# Interface mutations in a minibinder against an archaeal putative metallopeptidase

The starting design was a helical minibinder of 87 residues, modelled against a putative phage metallopeptidase domain-containing protein from Archaea. All structures and outcomes here were computed, and none was measured in the laboratory.

Target sequence: MNLDFIRADEAEQKMKDLVETLGWDHINTEFVRCVFSKNSTSRALARIWSTPRIFTAAFNSSPKYVIELLYSKYLNLNEDDKVKVLIHELLHIPKTFSGALKPHIEMNPTLDCKRVDEWYRQYRELKQNNYINRL

Starting design: SSELLEKLLSMSDEEFLELMRSFLSQFGAKDSEDILNPESPDFKEGMQIMQFVFEELAEEGENPEEREFASVMGQAIAAKMLGEEPQ

Backbone model:
């Protein structure tokens, strides 16, 4: 079965808003893309990929990241959970923005979920404050 | 260049798979131990996303050398792993 990829423009806008709102200045959103993948056999909701570090060294180019969202699984989420999925993937990007990925620890999903929920709560609080300040 | 593409296309399947495993070991989700196993669906999906990334870089890469290399890699993956004919 072949994957089919579509740019995920709305998710990309959510990602940029998350990075800005949370003050994650180490993430250069110009070099982060969101795409949908169709027909995946993965059980994941999302995956994150980066350009190989040998490639960026050889061509003196910026590291780049792609957040892959599994189409039907992601689209069936409510809006709050869509944000949590993006936070989860963005947490794999190191402070150096080097093209490396911090490892996923699937053996302790409770710890991963707790970290995502803490950032999600901060995001919600900051969005409420920004909205009020702009009124 | 066409020379690099011809070299990649002339590799044995085993040589090409080892090159692709080397690339996957450096970038990609490490959530599944199967992503480096060529018999796994995760490996095949990893190759497909890598092809997509190279195709995007062929159009939107920062410099001409990056764009040309990405174009060659995308075509090689398509031909060797996915059964598509190079142009």
């Amino acid at each position: 079965m072949n994957l089919d990829f579509i740019r995920a423009d709305e998710a990309e806008q959510k990602m940029k808003d998350l990075v800005e709102t949370l003050g994650w200045d180490h993430i250069n959103t110009e070099f982060v893309r969101c795409v949908f993948s169709k027909n995946s056999t993965s059980r994941a909701l999302a995956r994150i990929w980066s350009t190989p570090r040998i490639f960026t060294a050889a061509f003196n180019s910026s590291p780049k990241y792609v957040i892959e969202l599994l189409y039907s699984k992601y689209l069936n989420l409510n809006e709050d959970d869509k944000v949590k999925v993006l936070i989860h993937e963005l947490l794999h990007i190191p402070k150096t923005f080097s093209g490396a990925l911090k490892p996923h620890i699937e053996m302790n999903p409770t710890l991963d979920c707790k970290r995502v929920d803490e950032w999600y709560r901060q995001y919600r609080e900051l969005k409420q404050n920004n909205y009020i300040n702009r009124l | 260049s066409s020379e690099l593409l011809e070299k990649l296309l002339s590799m044995s399947d085993e040589e090409f798979l080892e090159l692709m495993r080397s690339f996957l070991s450096q970038f990609g989700a490490k959530d599944s131990e199967d992503i480096l196993n060529p018999e796994s669906p995760d490996f095949k999906e990893g190759m497909q996303i890598m092809q997509f990334v190279f195709e995007e870089l062929a159009e939107e890469g920062e410099n001409p050398e990056e764009r040309e290399f990405a174009s060659v890699m995308g075509q090689a993956i398509a031909a060797k792993m996915l059964g598509e004919e190079p142009q």

Binder helix 3 lay across the target's strand residues Phe5, Val35 and Trp49, with its Glu45 paired to target Arg47. Helix 2 rested against target Pro52, and helix 4 covered target Phe55 and Phe59. Binder Glu62 and Glu66 both formed salt bridges with target Lys64.

## Ile49 to Met

Mutating Ile49 to Met in helix 3 gave a variant that ranked better than the starting design. Isoleucine had touched target Phe5 and Trp49; methionine kept both and also reached target Val66 and Glu68. The longer, flexible chain probably fitted this strand surface more fully. The variant became the parent, the design on which further mutations were made.

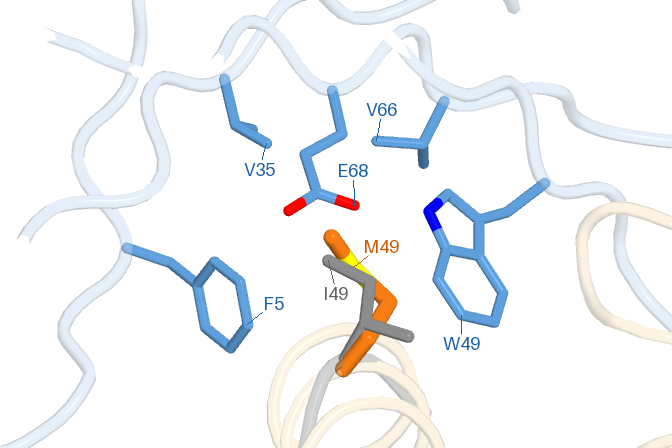
Binder Ile49 (gray) to Met (orange), with target Phe5, Val35, Trp49, Val66 and Glu68 (blue). In every panel, a dashed line is a polar contact in that particular model; a bond that most other predictions lack is treated as absent in the text.

## Glu65 to Ala and Glu66 to Asn

With Glu65 to Ala and Glu66 to Asn in helix 4, the variant scored far below the parent. Both glutamates had contacted target Phe59, and Glu66 had also bonded to target Ser61 and Lys64. The variant could not be placed reliably on the target, so loss of the Lys64 salt bridge was only a possible cause.

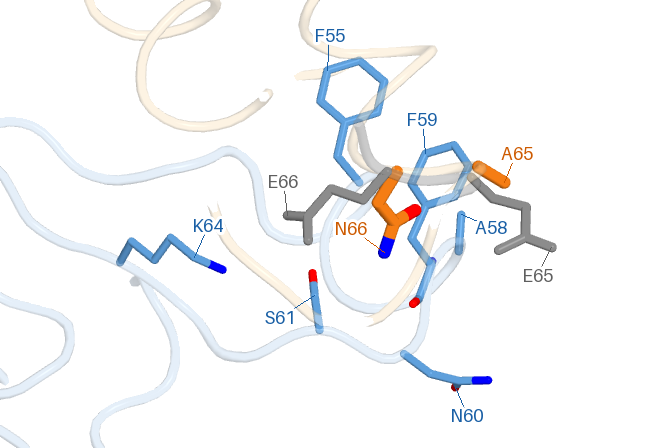
Glu65 to Ala and Glu66 to Asn, overlaid on the parent's pose near target Phe59, Ser61 and Lys64.

## Gly28 to Phe

Gly28 to Phe, in the loop after helix 2, underperformed in silico. Glycine had only grazed the target, whereas the new ring lay against target Arg47 and Trp49. However, binder Phe27 and Phe54 each lost packing, and binder Ala29 lost its backbone hydrogen bond to target Ile48. Making room for the ring may have disturbed the wider fit.

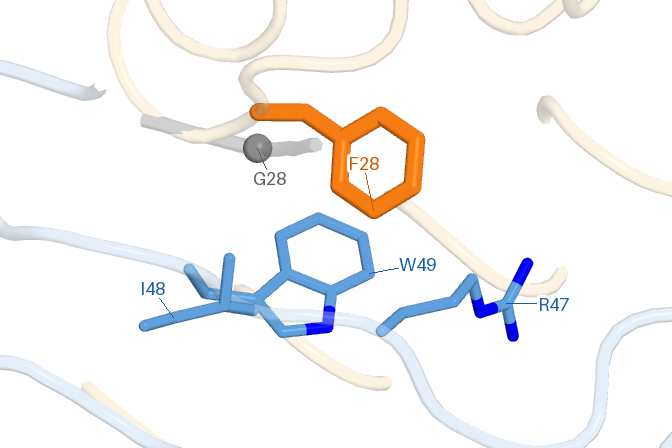
Gly28 to Phe beside target Arg47, Ile48 and Trp49.

## Lys30 to Val

Lys30 to Val, in the same loop, was predicted to be tolerated, ranking about level with the parent. Lysine had no consistent partner at this stage, while valine contacted target Leu101. The backbone bond between binder Ala29 and target Ile48 disappeared again, suggesting that its loss alone need not be costly. The parent was retained.

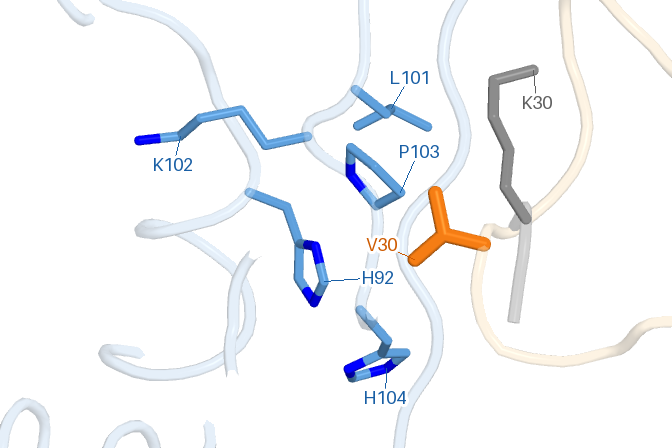
Lys30 to Val near target His92, Leu101, Pro103 and His104.

## Phe23 to Leu and Phe27 to Met

The helix 2 mutations Phe23 to Leu and Phe27 to Met together outperformed the parent in silico. Leu23 settled against target Pro52, which Phe23 had only brushed. Met27 kept the backbone hydrogen bond to target Ser50 and the contact with Pro52, but gave up the ring's packing along target Trp49 to Thr51. Slimmer side chains may have seated the helix better, although neither was tested alone. Both were carried forward.

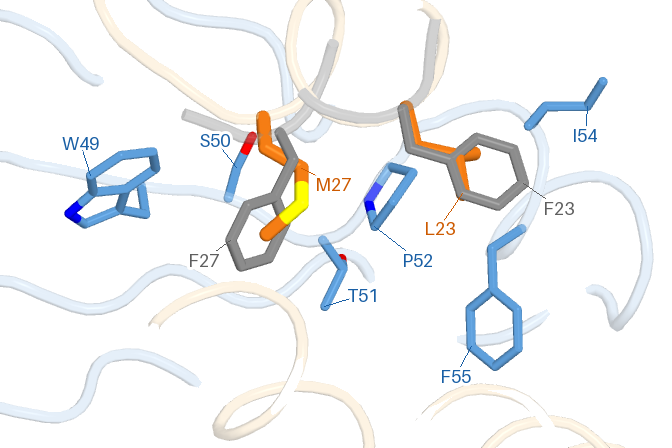
Phe23 to Leu and Phe27 to Met around target Trp49, Ser50, Thr51 and Pro52.

## Ala29 to Pro and Ala70 to Ser

Predicted binding was stronger with Ala29 to Pro and Ala70 to Ser. Loop residue Ala29 had made little contact, whereas proline pressed against target Arg47 and Trp49. Nearby, binder Leu24 gained contact with target Trp49, and binder Lys30 with target Leu101 and Pro103. Position 70, in helix 4, skimmed target Phe55 before and after. Proline restricts the backbone and may have steadied the loop, but its effect was not isolated. This variant became the parent.

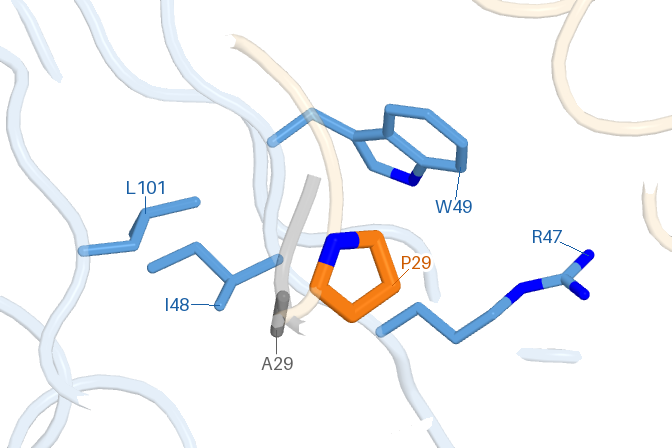
Ala29 to Pro with target Arg47, Ile48, Trp49 and Leu101.

## Phe52 to Leu

Phe52 to Leu, in helix 3, ranked worse than the parent. Leucine still met the ring's partners, target Phe5 and Val35, while binder Gln48 lost its hydrogen bonds to target Asn2 and Leu3. A smaller, aliphatic side chain probably covered this hydrophobic patch less well.

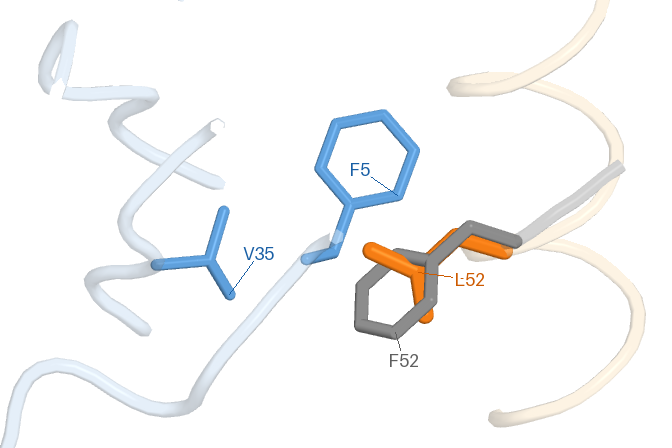
Phe52 to Leu against target Phe5 and Val35.

## Gln48 to His

Changing Gln48 to His in helix 3 left the ranking essentially unchanged. Histidine stayed against target Leu3 and Phe5 but lacked glutamine's hydrogen bonds to target Asn2 and the Leu3 backbone. Those bonds, near the end of the target chain, apparently contributed little. The mutation was not adopted.

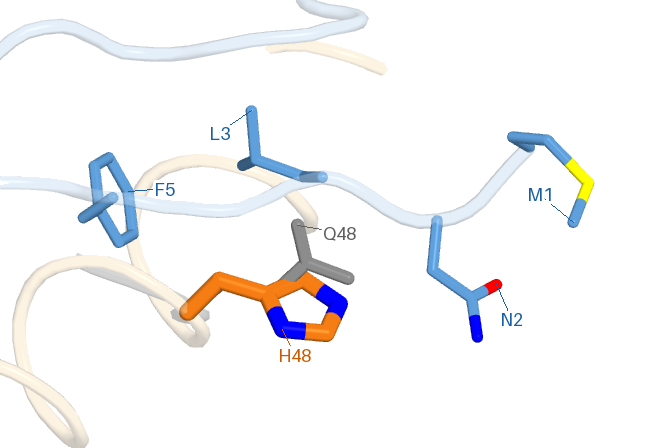
Gln48 to His near target Met1, Asn2, Leu3 and Phe5.

## Gln48 to Leu

The Gln48 to Leu variant also scored about level with the parent. Leucine's side chain cannot form hydrogen bonds, and of glutamine's contacts it kept only the packing against target Leu3. This supported the view that the position was permissive, and glutamine stayed.

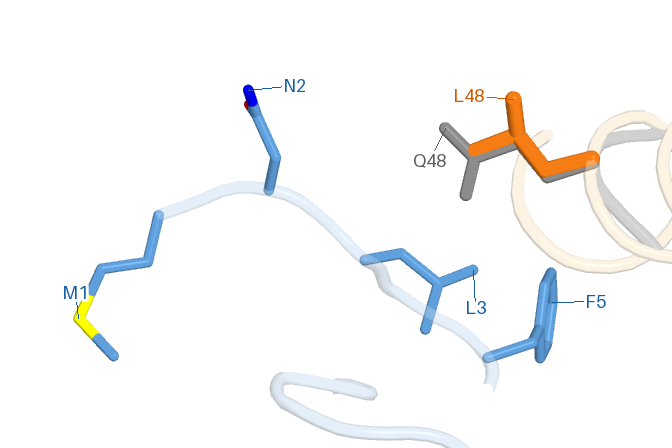
Gln48 to Leu near target Met1, Asn2, Leu3 and Phe5.

## Val53 to Asp and Ser70 to Tyr

Val53 to Asp with Ser70 to Tyr was predicted to be severely damaging. In the parent, Val53 of helix 3 lightly touched target Thr51 and Val66, and Ser70 lay at the edge of target Phe55. No dependable binding mode emerged for the variant. Burying a charge or crowding the interface with a large ring could each have been responsible.

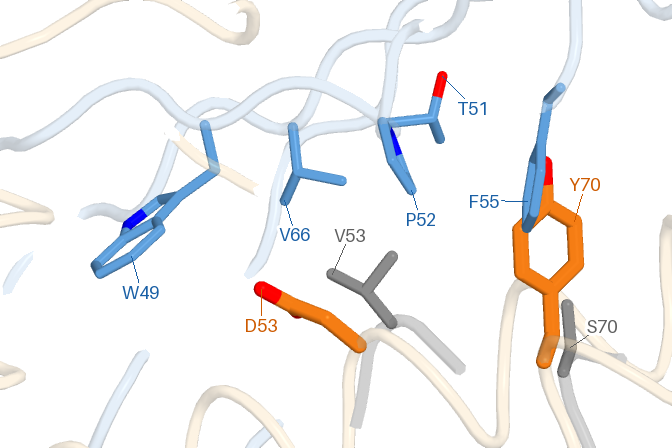
Val53 to Asp and Ser70 to Tyr, overlaid on the parent's pose near target Thr51, Phe55 and Val66.

## Gln26 to Arg and Glu45 to Met

Combining Gln26 to Arg with Glu45 to Met made predicted binding much weaker. Glu45 had formed a salt bridge with target Arg47 and hydrogen bonds with target Ser40 and Thr41; methionine merely leaned on Ser40. In helix 2, Arg26 touched target Pro52 in place of glutamine's hydrogen bond to the target Arg53 backbone. Loss of the glutamate's polar network seemed the likelier cause, though the pair was not separated.

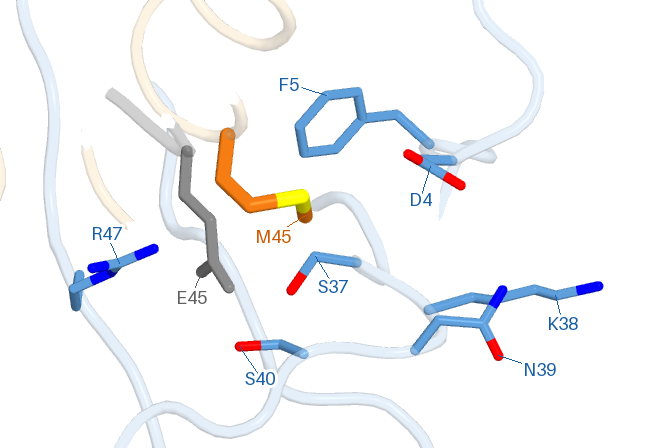
Glu45 to Met with target Asp4, Phe5, Ser40 and Arg47.

## Phe52 to Val

Phe52 to Val ranked far worse than the parent. Valine still touched target Phe5 but no longer reached target Val35. The decline from phenylalanine through leucine to valine suggested that this patch needed a side chain large enough to cover both residues.

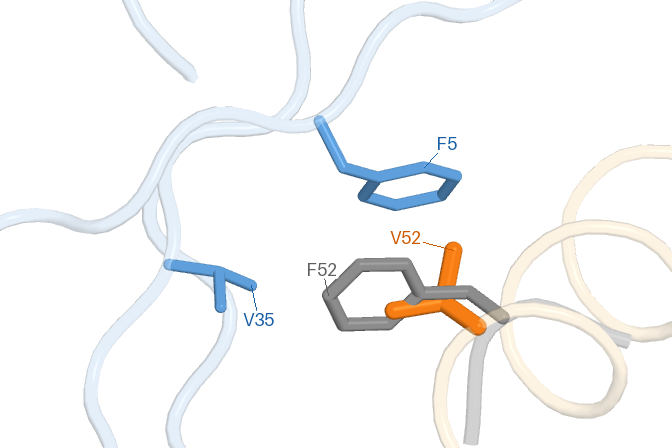
Phe52 to Val with target Phe5 and Val35.

## Lys30 to Tyr and Gly46 to Ser

The variant carrying Lys30 to Tyr and Gly46 to Ser scored below the parent. Tyrosine kept lysine's contacts with target Leu101 and Pro103, added target Lys102, and hydrogen-bonded to the Leu101 backbone. In helix 3, Ser46 met target Trp49, which glycine had scarcely touched. Meanwhile, binder Leu24 lost that tryptophan, and binder Asp31 lost its bond to the target His104 backbone. The new contacts may have displaced better ones, but neither mutation could be singled out.

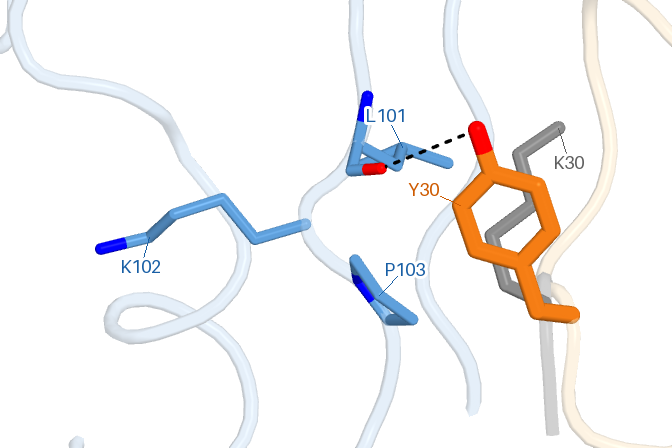
Lys30 to Tyr beside target Leu101, Lys102 and Pro103.

## Lys30 to Glu and Glu62 to Arg

Two charge reversals, Lys30 to Glu and Glu62 to Arg, underperformed by a wide margin in silico. Binder Glu30 retained target Pro103 but lost Leu101. Glu62, in the loop before helix 4, had nestled against target Phe31 and Ser61 while bonding to target Ser62 and Lys64. Arginine exchanged all of this for a salt bridge with the target's own Glu30. A positive charge probably suited the Lys64 site poorly, although both mutations may have contributed.

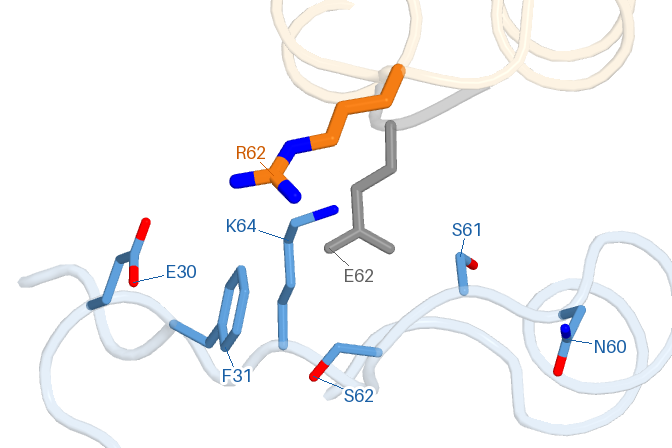
Glu62 to Arg among target Glu30, Phe31, Ser61, Ser62 and Lys64.

## Glu45 to Lys

On its own, Glu45 to Lys was predicted to be highly damaging. Lysine formed a salt bridge with target Asp4 and a hydrogen bond to the target Lys38 backbone, but the bonds to target Ser40, Thr41 and Arg47 were gone. The site appeared to favor a carboxylate, which can accept hydrogen bonds from the hydroxyls while pairing with the arginine.

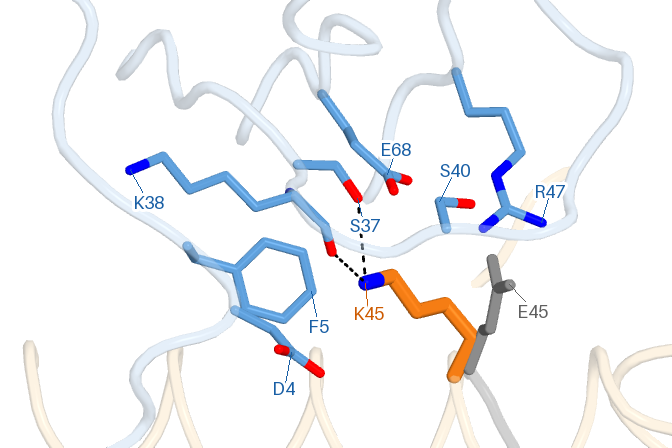
Glu45 to Lys with target Asp4, Lys38, Ser40 and Arg47.

## Phe54 to His and Glu66 to Gln

Predicted binding was weaker with Phe54 to His and Glu66 to Gln. In helix 3, histidine kept phenylalanine's contact with target Phe55 but lost target Pro52. Gln66 preserved the hydrogen bond to target Ser61, shifted from target Phe55 to Phe59, and could not form the salt bridge with target Lys64. Reduced hydrophobic cover, the missing charge or both could have explained the decline.

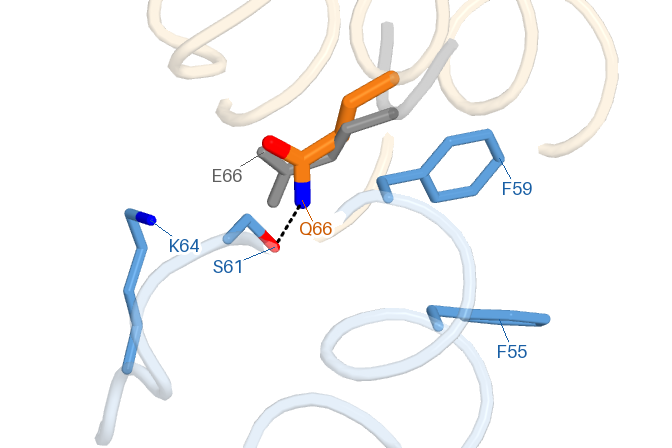
Glu66 to Gln near target Phe55, Phe59, Ser61 and Lys64.

## Glu45 to Lys and Glu62 to Asp

Glu45 to Lys paired with Glu62 to Asp scored far below the parent. Lys45 again paired with target Asp4, giving up the glutamate's bonds to target Ser40, Thr41 and Arg47. The shorter Asp62 kept the bonds to target Ser62 and Lys64 but packed less extensively, losing target Phe31. Because Lys45 alone had ranked far worse, the effect of aspartate remained unknown.

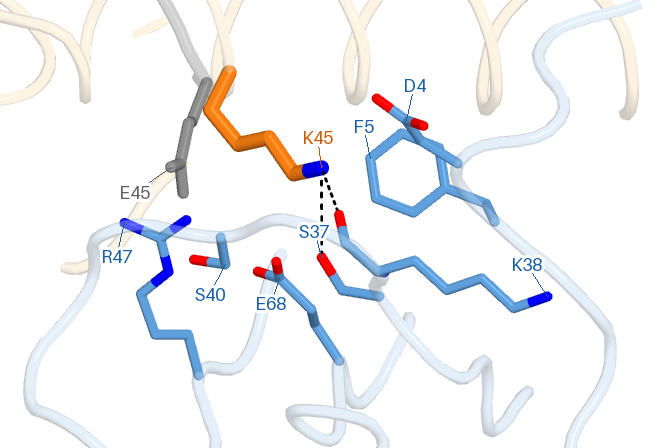
Glu45 to Lys with target Asp4, Ser37, Lys38, Ser40 and Arg47.

## The final design

The best design carried Phe23 to Leu, Phe27 to Met, Ala29 to Pro, Ile49 to Met and Ala70 to Ser. It ranked far better than the starting design, and its interface was predicted with confidence.

Final sequence: SSELLEKLLSMSDEEFLELMRSLLSQMGPKDSEDILNPESPDFKEGMQMMQFVFEELAEEGENPEEREFSSVMGQAIAAKMLGEEPQ

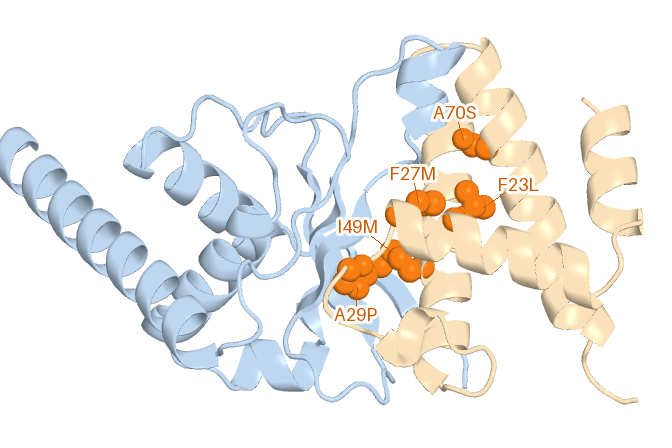
The final complex, with the target in pale blue, the binder in pale orange and the side chains that differ from the start as orange spheres.

## What the predictions favored

On the target's strand surface, the predictions favored hydrophobic side chains with reach: a large aromatic residue at binder position 52 over target Phe5 and Val35, and methionine at 49 across target Phe5 and Trp49. They also favored binder Leu23 and Met27 near target Pro52, and binder Pro29 against target Arg47 and Trp49, although each came from a paired mutation.

Acidic side chains appeared to anchor the polar sites. The clearest case was binder Glu45, facing target Ser40, Thr41 and Arg47. Paired mutations gave less direct support to binder Glu62 and Glu66 around target Lys64, and to binder Phe54 on target Pro52 and Phe55. Binder position 48 tolerated histidine or leucine, and position 30 tolerated valine in an earlier parent.

The predictions argued against shrinking binder residue 52, neutralizing or reversing the acidic anchors, and placing a bulky ring at Gly28. Less certainly, they disfavored a charge at binder position 53 or bulk at 70. New contacts were no guarantee of a better ranking when they came at the expense of existing ones.